Designing a minibinder for a Brevundimonas barstar family protein

The target is a barstar family protein from Brevundimonas, and the sequence used here may be just one domain of it.

Target sequence: MEIVLDGREWQTEAEFIEAVLAGVDAPPWHGRNYNALRDSFVTGSINGIEAPYDFTIRMPLDPSPEVADAVRYFVARISDWREEGAPLSVRLD

The starting design is a minibinder of 64 residues: SNPIDRLLKYLRKQGLHASAKQIAELLEKEKIEEKEEVKKVVSKFFKDRGYSDEEIKEILAQLD

Structure prediction before any mutation:
């Protein structure tokens, strides 16, 4: 499923992570760390929208370093999990 | 303390709620209680999901 993350208003890493969780309809108790993201994206069965996930990220025009770094890190992790066989992709729009 | 309960608590503490749920269900469904059988099931579970041998070793250590 394509999941579009509109980053126009992002000022912090936390705002980005919350957008990711909202995009997959994660339960409110979902952890805010990458172990939890890998678990719910790869193992699955807890998010309201299940994998496959095809993320499209729309960056703010002038992102803060915090947001830019957070998105870069997320993209790298999706790539790693995809190389491990997970049905995940991400692109910057 | 029960090694299975210790493993499941560890997984939940790490944020691995989906894995903890599925492992608990699998072990109960198959009536798997013996430590070495649990290790084999847990190892296969995470290997099938792309975890490295090093990551799996750390997880299995919770059963010791």
């Amino acid at each position: 499923m394509e999941i579009v993350l509109d980053g126009r208003e992002w000022q912090t890493e936390a705002e980005f992570i919350e957008a990711v969780l909202a995009g997959v309809d994660a339960p409110p108790w979902h952890g805010r760390n990458y172990n939890a993201l890998r678990d719910s994206f790869v193992t699955g069965s807890i998010n309201g929208i299940e994998a496959p996930y095809d993320f499209t990220i729309r960056m703010p025009l002038d992102p803060s370093p915090e947001v830019a770094d957070a998105v870069r890190y997320f993209v790298a992790r999706i790539s790693d999990w995809r190389e491990e066989g997970a049905p995940l992709s991400v692109r910057l729009d | 303390s029960n090694p299975i309960d210790r493993l499941l608590k560890y997984l939940r503490k790490q944020g691995l709620h989906a894995s903890a749920k599925q492992i608990a269900e699998l072990l109960e469904k198959e009536k798997i209680e013996e430590k070495e059988e649990v290790k084999k099931v847990v190892s296969k579970f995470f290997k099938d999901r792309g975890y490295s041998d090093e990551e799996i070793k750390e997880i299995l250590a919770q059963l010791d």

The site on the target combines helical residues (Asn35, Ala36, Arg38, Asp39, Val42, Thr43 and Glu84) with loop residues (Trp29, Asn33, Gly44, Ser45 and Ile46). All structures and binding effects described here are computed predictions, not laboratory measurements. Each round makes one mutation in the current lead, the best design so far, and is judged against it.

1. What happens with Q22K, in the binder's second helix, where Gln22 hydrogen bonds to the target's Ser45? Predicted affinity increases, and this variant becomes the current lead. Lys22 keeps the bond to Ser45, lies against the target's Thr43 and hydrogen bonds to its backbone, although the binder's Phe45 loses its packing against that threonine. Lysine probably suits the spot because its flexible carbon chain can rest on the threonine while its amino group reaches nearby oxygens.

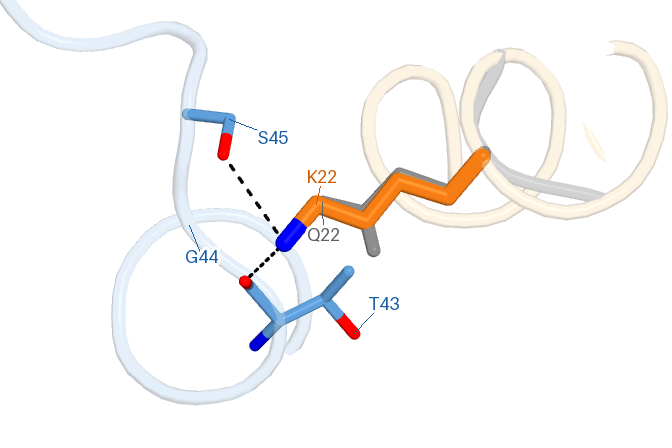
Q22K is shown with the old side chain in gray, the new one in orange, and the target's Thr43, Gly44 and Ser45 in blue. Each close-up shows one of several predicted models, with close polar atoms joined by dashes; the text counts only contacts that most of the models share.

2. Ser19, in the same binder helix, hydrogen bonds to the target's Asp39 and Thr43 and also holds Asp39 through its backbone. How does S19N fare? It is expected to hurt binding badly, so serine stays. Asn19 keeps those bonds and packs against Thr43, and the binder's Ala18, Lys21 and Arg49 gain contacts, but Lys22 loses its bond to the Thr43 backbone. The larger side chain may shift the helix, though the contacts alone do not explain so large a drop.

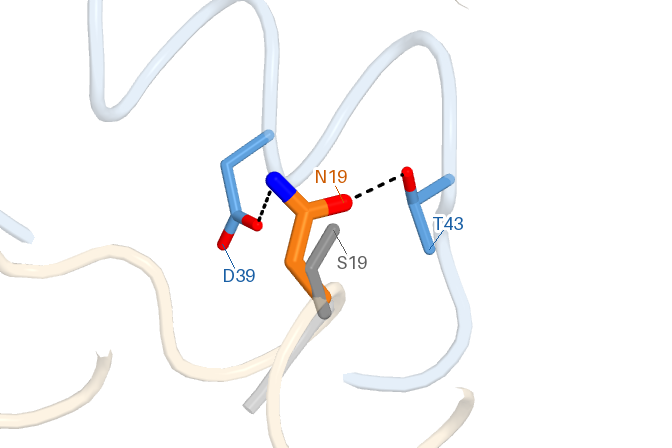
S19N is shown beside the target's Asp39 and Thr43.

3. In the binder's third helix, Arg49 rests against the target's Val42 and Thr43. What does R49Q do? Predicted affinity decreases sharply, and the current lead stands. The variant cannot be placed on the target with confidence, so there are no new contacts to read. Glutamine may be too short to cover the same patch, and it also gives up a positive charge facing an acidic target.

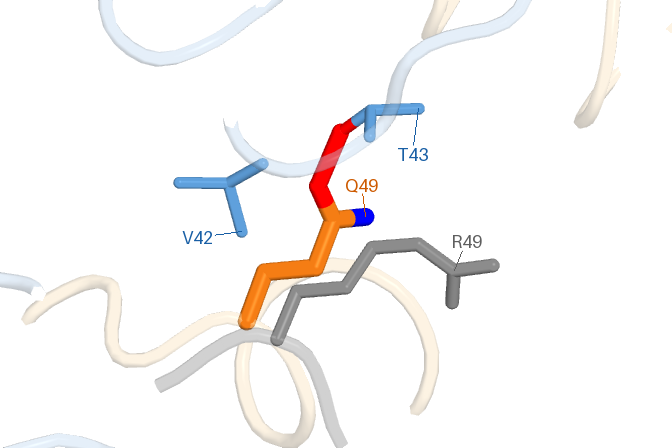
R49Q appears with the target's Val42 and Thr43.

4. What follows from Y51F, which removes the hydroxyl from a binder loop tyrosine that leans on the target's Arg38? Expected binding falls steeply, and tyrosine is retained. No reliable bound arrangement emerges for the variant. Since phenylalanine keeps the ring, the hydroxyl seems to matter, perhaps by supporting the loop or suiting its polar surroundings, although no hydrogen bond from it to the target is seen.

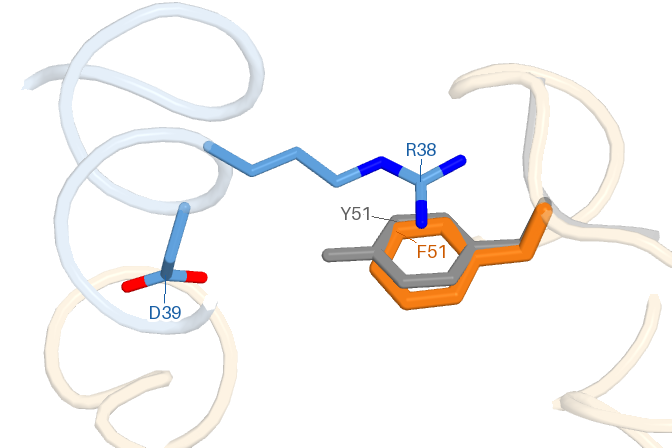
Y51F is laid onto the earlier design's pose, next to the target's Arg38 and Asp39.

5. Phe45, in the binder's third helix, only grazes the target's Thr43 in the current lead. How does the design respond to F45Q? The mutation is expected to hurt a great deal and is set aside. The position of the binder on the target becomes uncertain. So faint a contact hardly accounts for this, which suggests that the aromatic ring helps hold the binder's own helices in place.

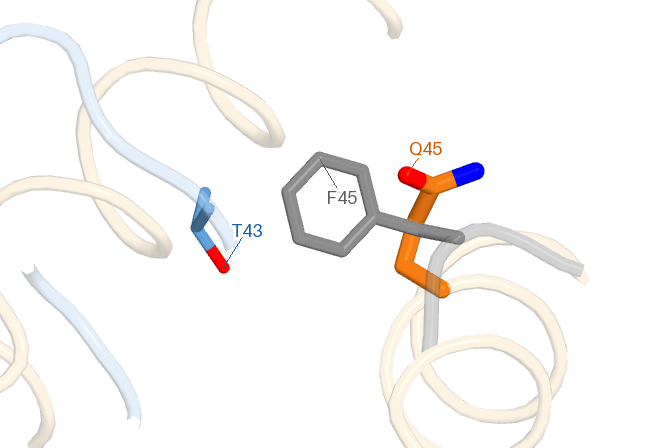
F45Q is drawn near the target's Thr43.

6. Leu16 sits in the loop before the binder's second helix and nestles against the target's Asn35 and Asp39. Which way does L16H move things? Predicted affinity decreases, and the current lead is unchanged. His16 still meets Asn35 but no longer packs against Asp39. A flat, polar ring probably fits this space less well than a branched aliphatic side chain.

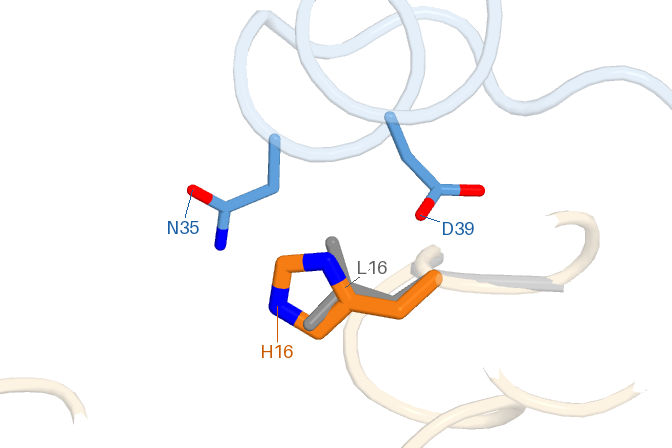
L16H is shown with the target's Asn35 and Asp39.

7. Ala18, near the start of the binder's second helix, bonds through its backbone to the target's Asp39 and fits against Asp39, Thr43 and Ile46. What comes of A18G? A large decrease in predicted affinity follows, so alanine remains. The modelled complex is too uncertain to inspect. Glycine removes the methyl group that touches the target and also makes a helix less stable, and either effect could contribute.

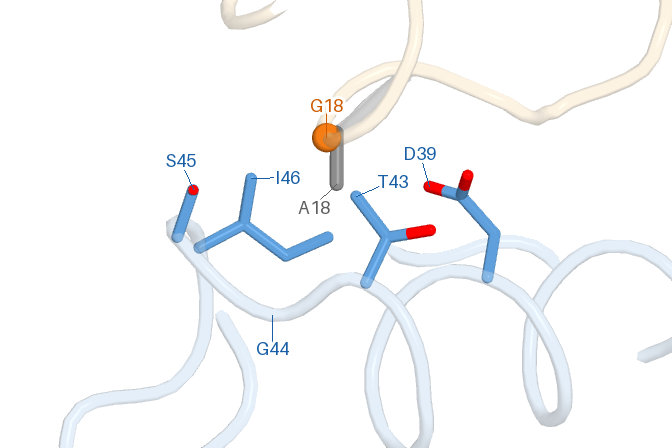
A18G is seen among the target's Asp39, Thr43, Gly44, Ser45 and Ile46.

8. What about F45N, which puts a short amide where the binder's Phe45 brushes the target's Thr43? Predicted binding is far weaker, and the mutation is dropped. As with glutamine, the binder finds no dependable placement. Both polar replacements fare poorly, which fits the idea that this position needs a large hydrophobic group for the sake of the binder's fold.

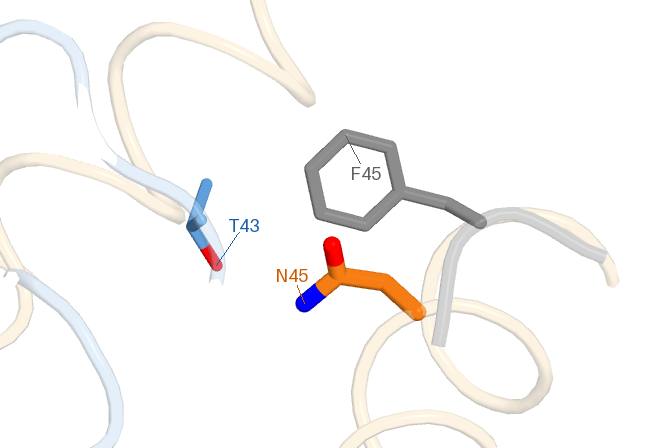
F45N appears alongside the target's Thr43.

9. His17, at the start of the binder's second helix, lies against the target's Trp29 and makes a backbone hydrogen bond to Asp39. What is the effect of H17T? Predicted affinity stays about the same, and the current lead keeps histidine. Thr17 preserves both the packing and the backbone bond. A ring is apparently not required here, perhaps because threonine's methyl group offers the tryptophan enough surface.

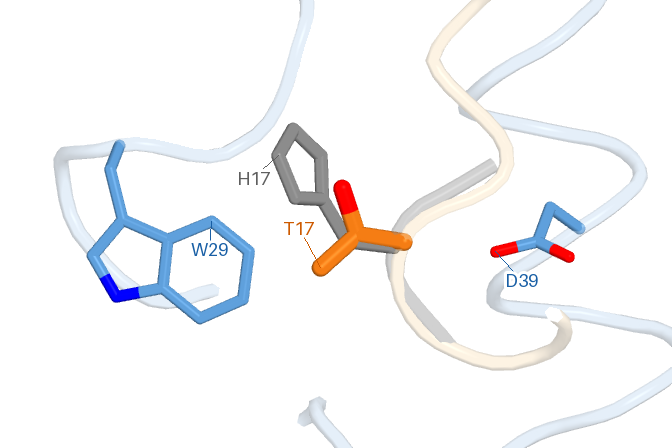
H17T is drawn with the target's Trp29 and Asp39.

10. The binder's Lys22 lies along the target's Thr43 and hydrogen bonds to its backbone and to Ser45. How does K22R, which keeps the positive charge, compare? It is expected to hurt, so lysine carries on. Arg22 retains the bond to Ser45 but gives up the interactions with Thr43. Charge alone seems insufficient, and the broad guanidinium group probably cannot settle where lysine's compact tip does.

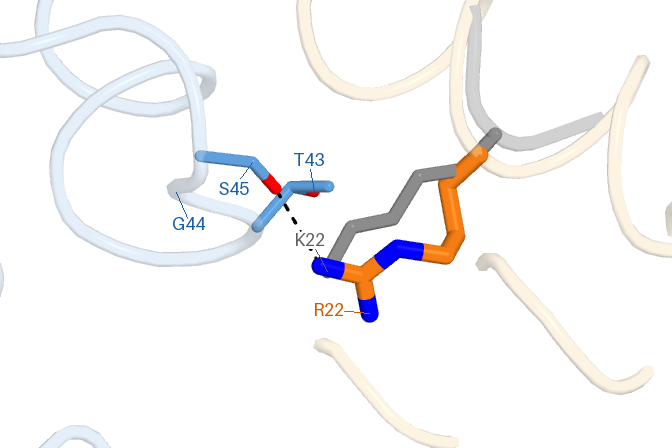
K22R is shown beside the target's Thr43, Gly44 and Ser45.

11. What does L16V bring, shortening the binder loop residue that sits against the target's Asn35 and Asp39? The mutation is expected to help, and it joins Q22K in the current lead. Val16 contacts the same target residues. Elsewhere, the binder's Gln14 gains a hydrogen bond to Asn35 and its Arg49 gains one to Thr43, while its Ala18 stops packing against Asp39. Valine stays aliphatic, unlike histidine, and its smaller size may let neighboring groups settle into better positions.

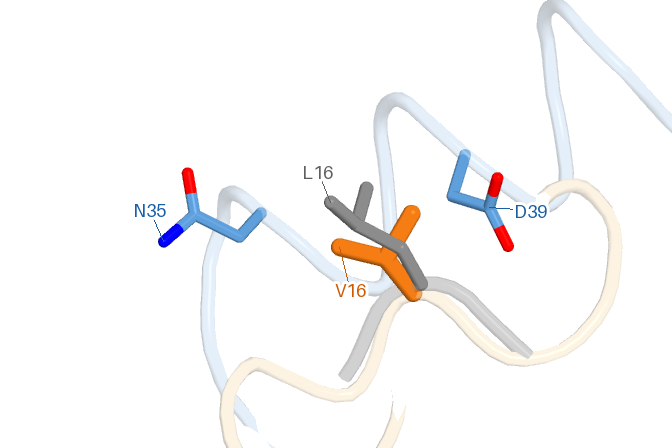
L16V appears with the target's Asn35 and Asp39.

12. Gln14, in the binder's first helix, now hydrogen bonds to the target's Asn35. What happens when Q14E turns its amide into a carboxylate? Predicted affinity increases, and the mutation is carried into the current lead. Glu14 keeps the bond to Asn35 and adds a backbone hydrogen bond to the target's Asn33. With nearly the same shape as glutamine, glutamate may act as a stronger hydrogen bond acceptor and draw this end of the helix into place.

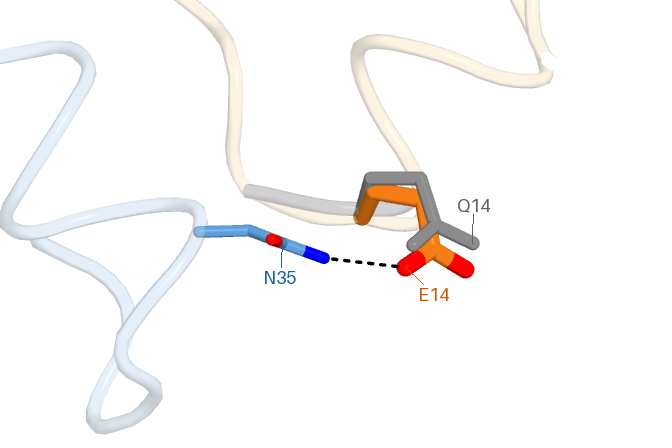
Q14E is drawn next to the target's Asn35.

13. Leu26, farther along the binder's second helix, has no consistent contact with the target. Where does L26K leave the design? Expected binding is essentially unchanged, and the current lead keeps leucine. Lys26 makes no lasting contact either. The position probably lies outside the interface and is exposed enough to accept a charged residue that is also comfortable in a helix.

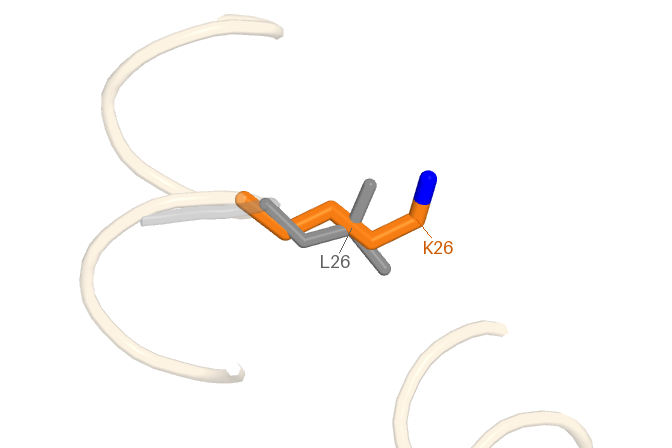
L26K is shown with no target residue close enough to be drawn.

14. The binder's Glu14 hydrogen bonds to the target's Asn35 and, through its backbone, to Asn33. How does E14V turn out? Predicted affinity decreases, so glutamate stays. Val14 only skims the target's Asn33, Asn35 and Ala36, and the hydrogen bonds are gone. Glutamine and glutamate can both reach Asn35 with a polar tip, whereas short, nonpolar valine cannot, which likely explains the loss.

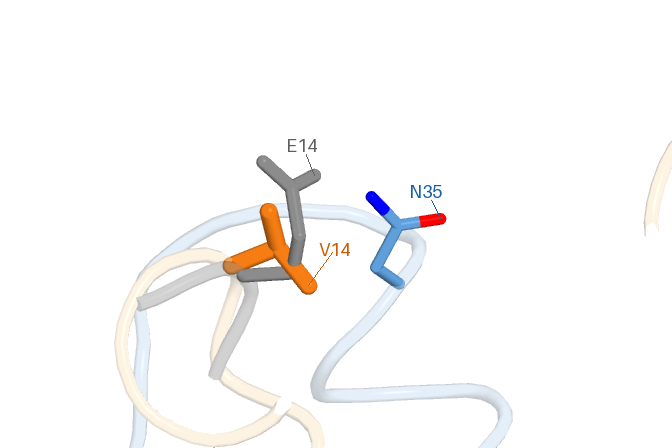
E14V is seen near the target's Asn35.

15. In the current lead, the binder's Ala18 touches the target's Thr43 and keeps its backbone bond to Asp39. What does the much larger side chain of A18Y do? It is expected to hurt severely and is not kept. No trustworthy pose is found for the variant. Tyrosine probably has no room so close to the target, and together with the glycine result this points to a space sized for a methyl group.

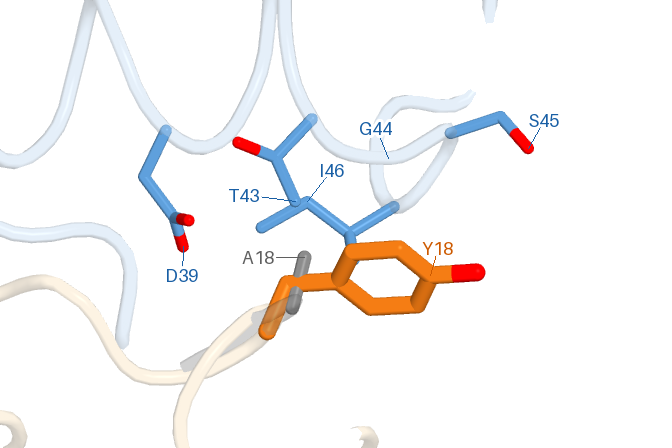
A18Y is drawn among the target's Asp39, Thr43, Gly44, Ser45 and Ile46.

16. What should we expect of H17S, where the binder's His17 rests on the target's Trp29 and bonds through its backbone to Asp39? Predicted affinity decreases greatly, and histidine remains. Ser17 keeps those same contacts, but the binder's Glu14 loses its backbone bond to Asn33 and its Val16 comes away from Asn35. Since threonine is tolerated, serine may lack the bulk to keep this stretch seated, although its own contacts do not reveal the difference.

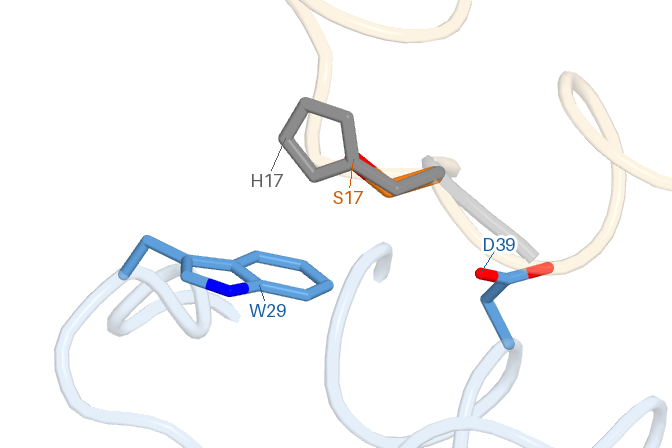
H17S appears beside the target's Trp29 and Asp39.

17. Gly50, in the loop after the binder's third helix, makes only glancing contact with the target's Arg38 and Glu84. What results from G50D? Expected binding suffers heavily, and the current lead holds. Asp50 forms a backbone hydrogen bond to Arg38 and presses against Glu84. Meanwhile, the binder's Glu14 loses its bond to Asn33, Val16 its packing with Asn35, and Arg49 its packing with Val42. Repulsion between the acidic side chains, or the loss of a turn that glycine makes easily, may tilt the binder.

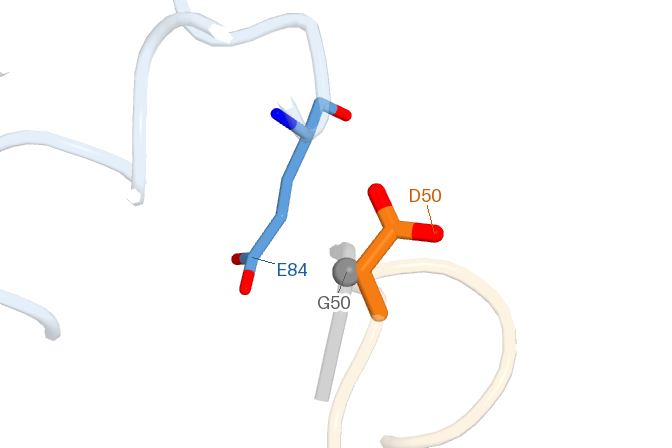
G50D is shown with the target's Glu84.

The best design overall is the one from round 12, which carries Q22K, L16V and Q14E. Its predicted binding is far better than that of the starting design, and its interface is modelled with confidence.

Final sequence: SNPIDRLLKYLRKEGVHASAKKIAELLEKEKIEEKEEVKKVVSKFFKDRGYSDEEIKEILAQLD

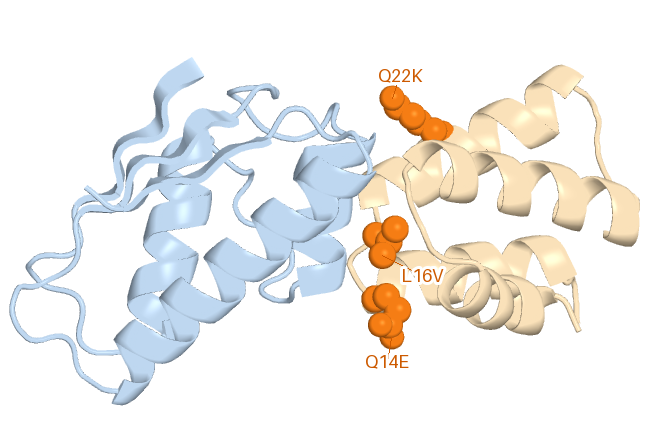
The whole final complex is shown with the target in pale blue, the binder in pale orange, and the side chains changed by Q14E, L16V and Q22K as orange spheres.

So what does this target want from a binder? The predictions favor a helix whose first turn, binder positions 17 to 19, offers its backbone to the target's Asp39. Position 17 takes histidine or threonine against the target's Trp29, position 18 does best with alanine, and position 19 with a small serine that bonds to Asp39 and Thr43. On one side, the favored residues are glutamate at 14 and a compact aliphatic valine at 16, both meeting the target's Asn35. On the other, lysine at 22 engages the target's Thr43 and Ser45, and arginine at 49 covers Val42 and Thr43. The binder's Tyr51 lies against the target's Arg38, which also forms a salt bridge with the binder's Glu55, a position left untested.

The predictions argue against glycine or a bulky ring at binder position 18, asparagine at 19, serine at 17, histidine at 16, valine at 14 and arginine in place of lysine at 22. They also favor keeping the binder's long Arg49 side chain, the hydroxyl of its Tyr51, and its Phe45 and Gly50, which hardly touch the target but may preserve the shape that presents the other residues to it.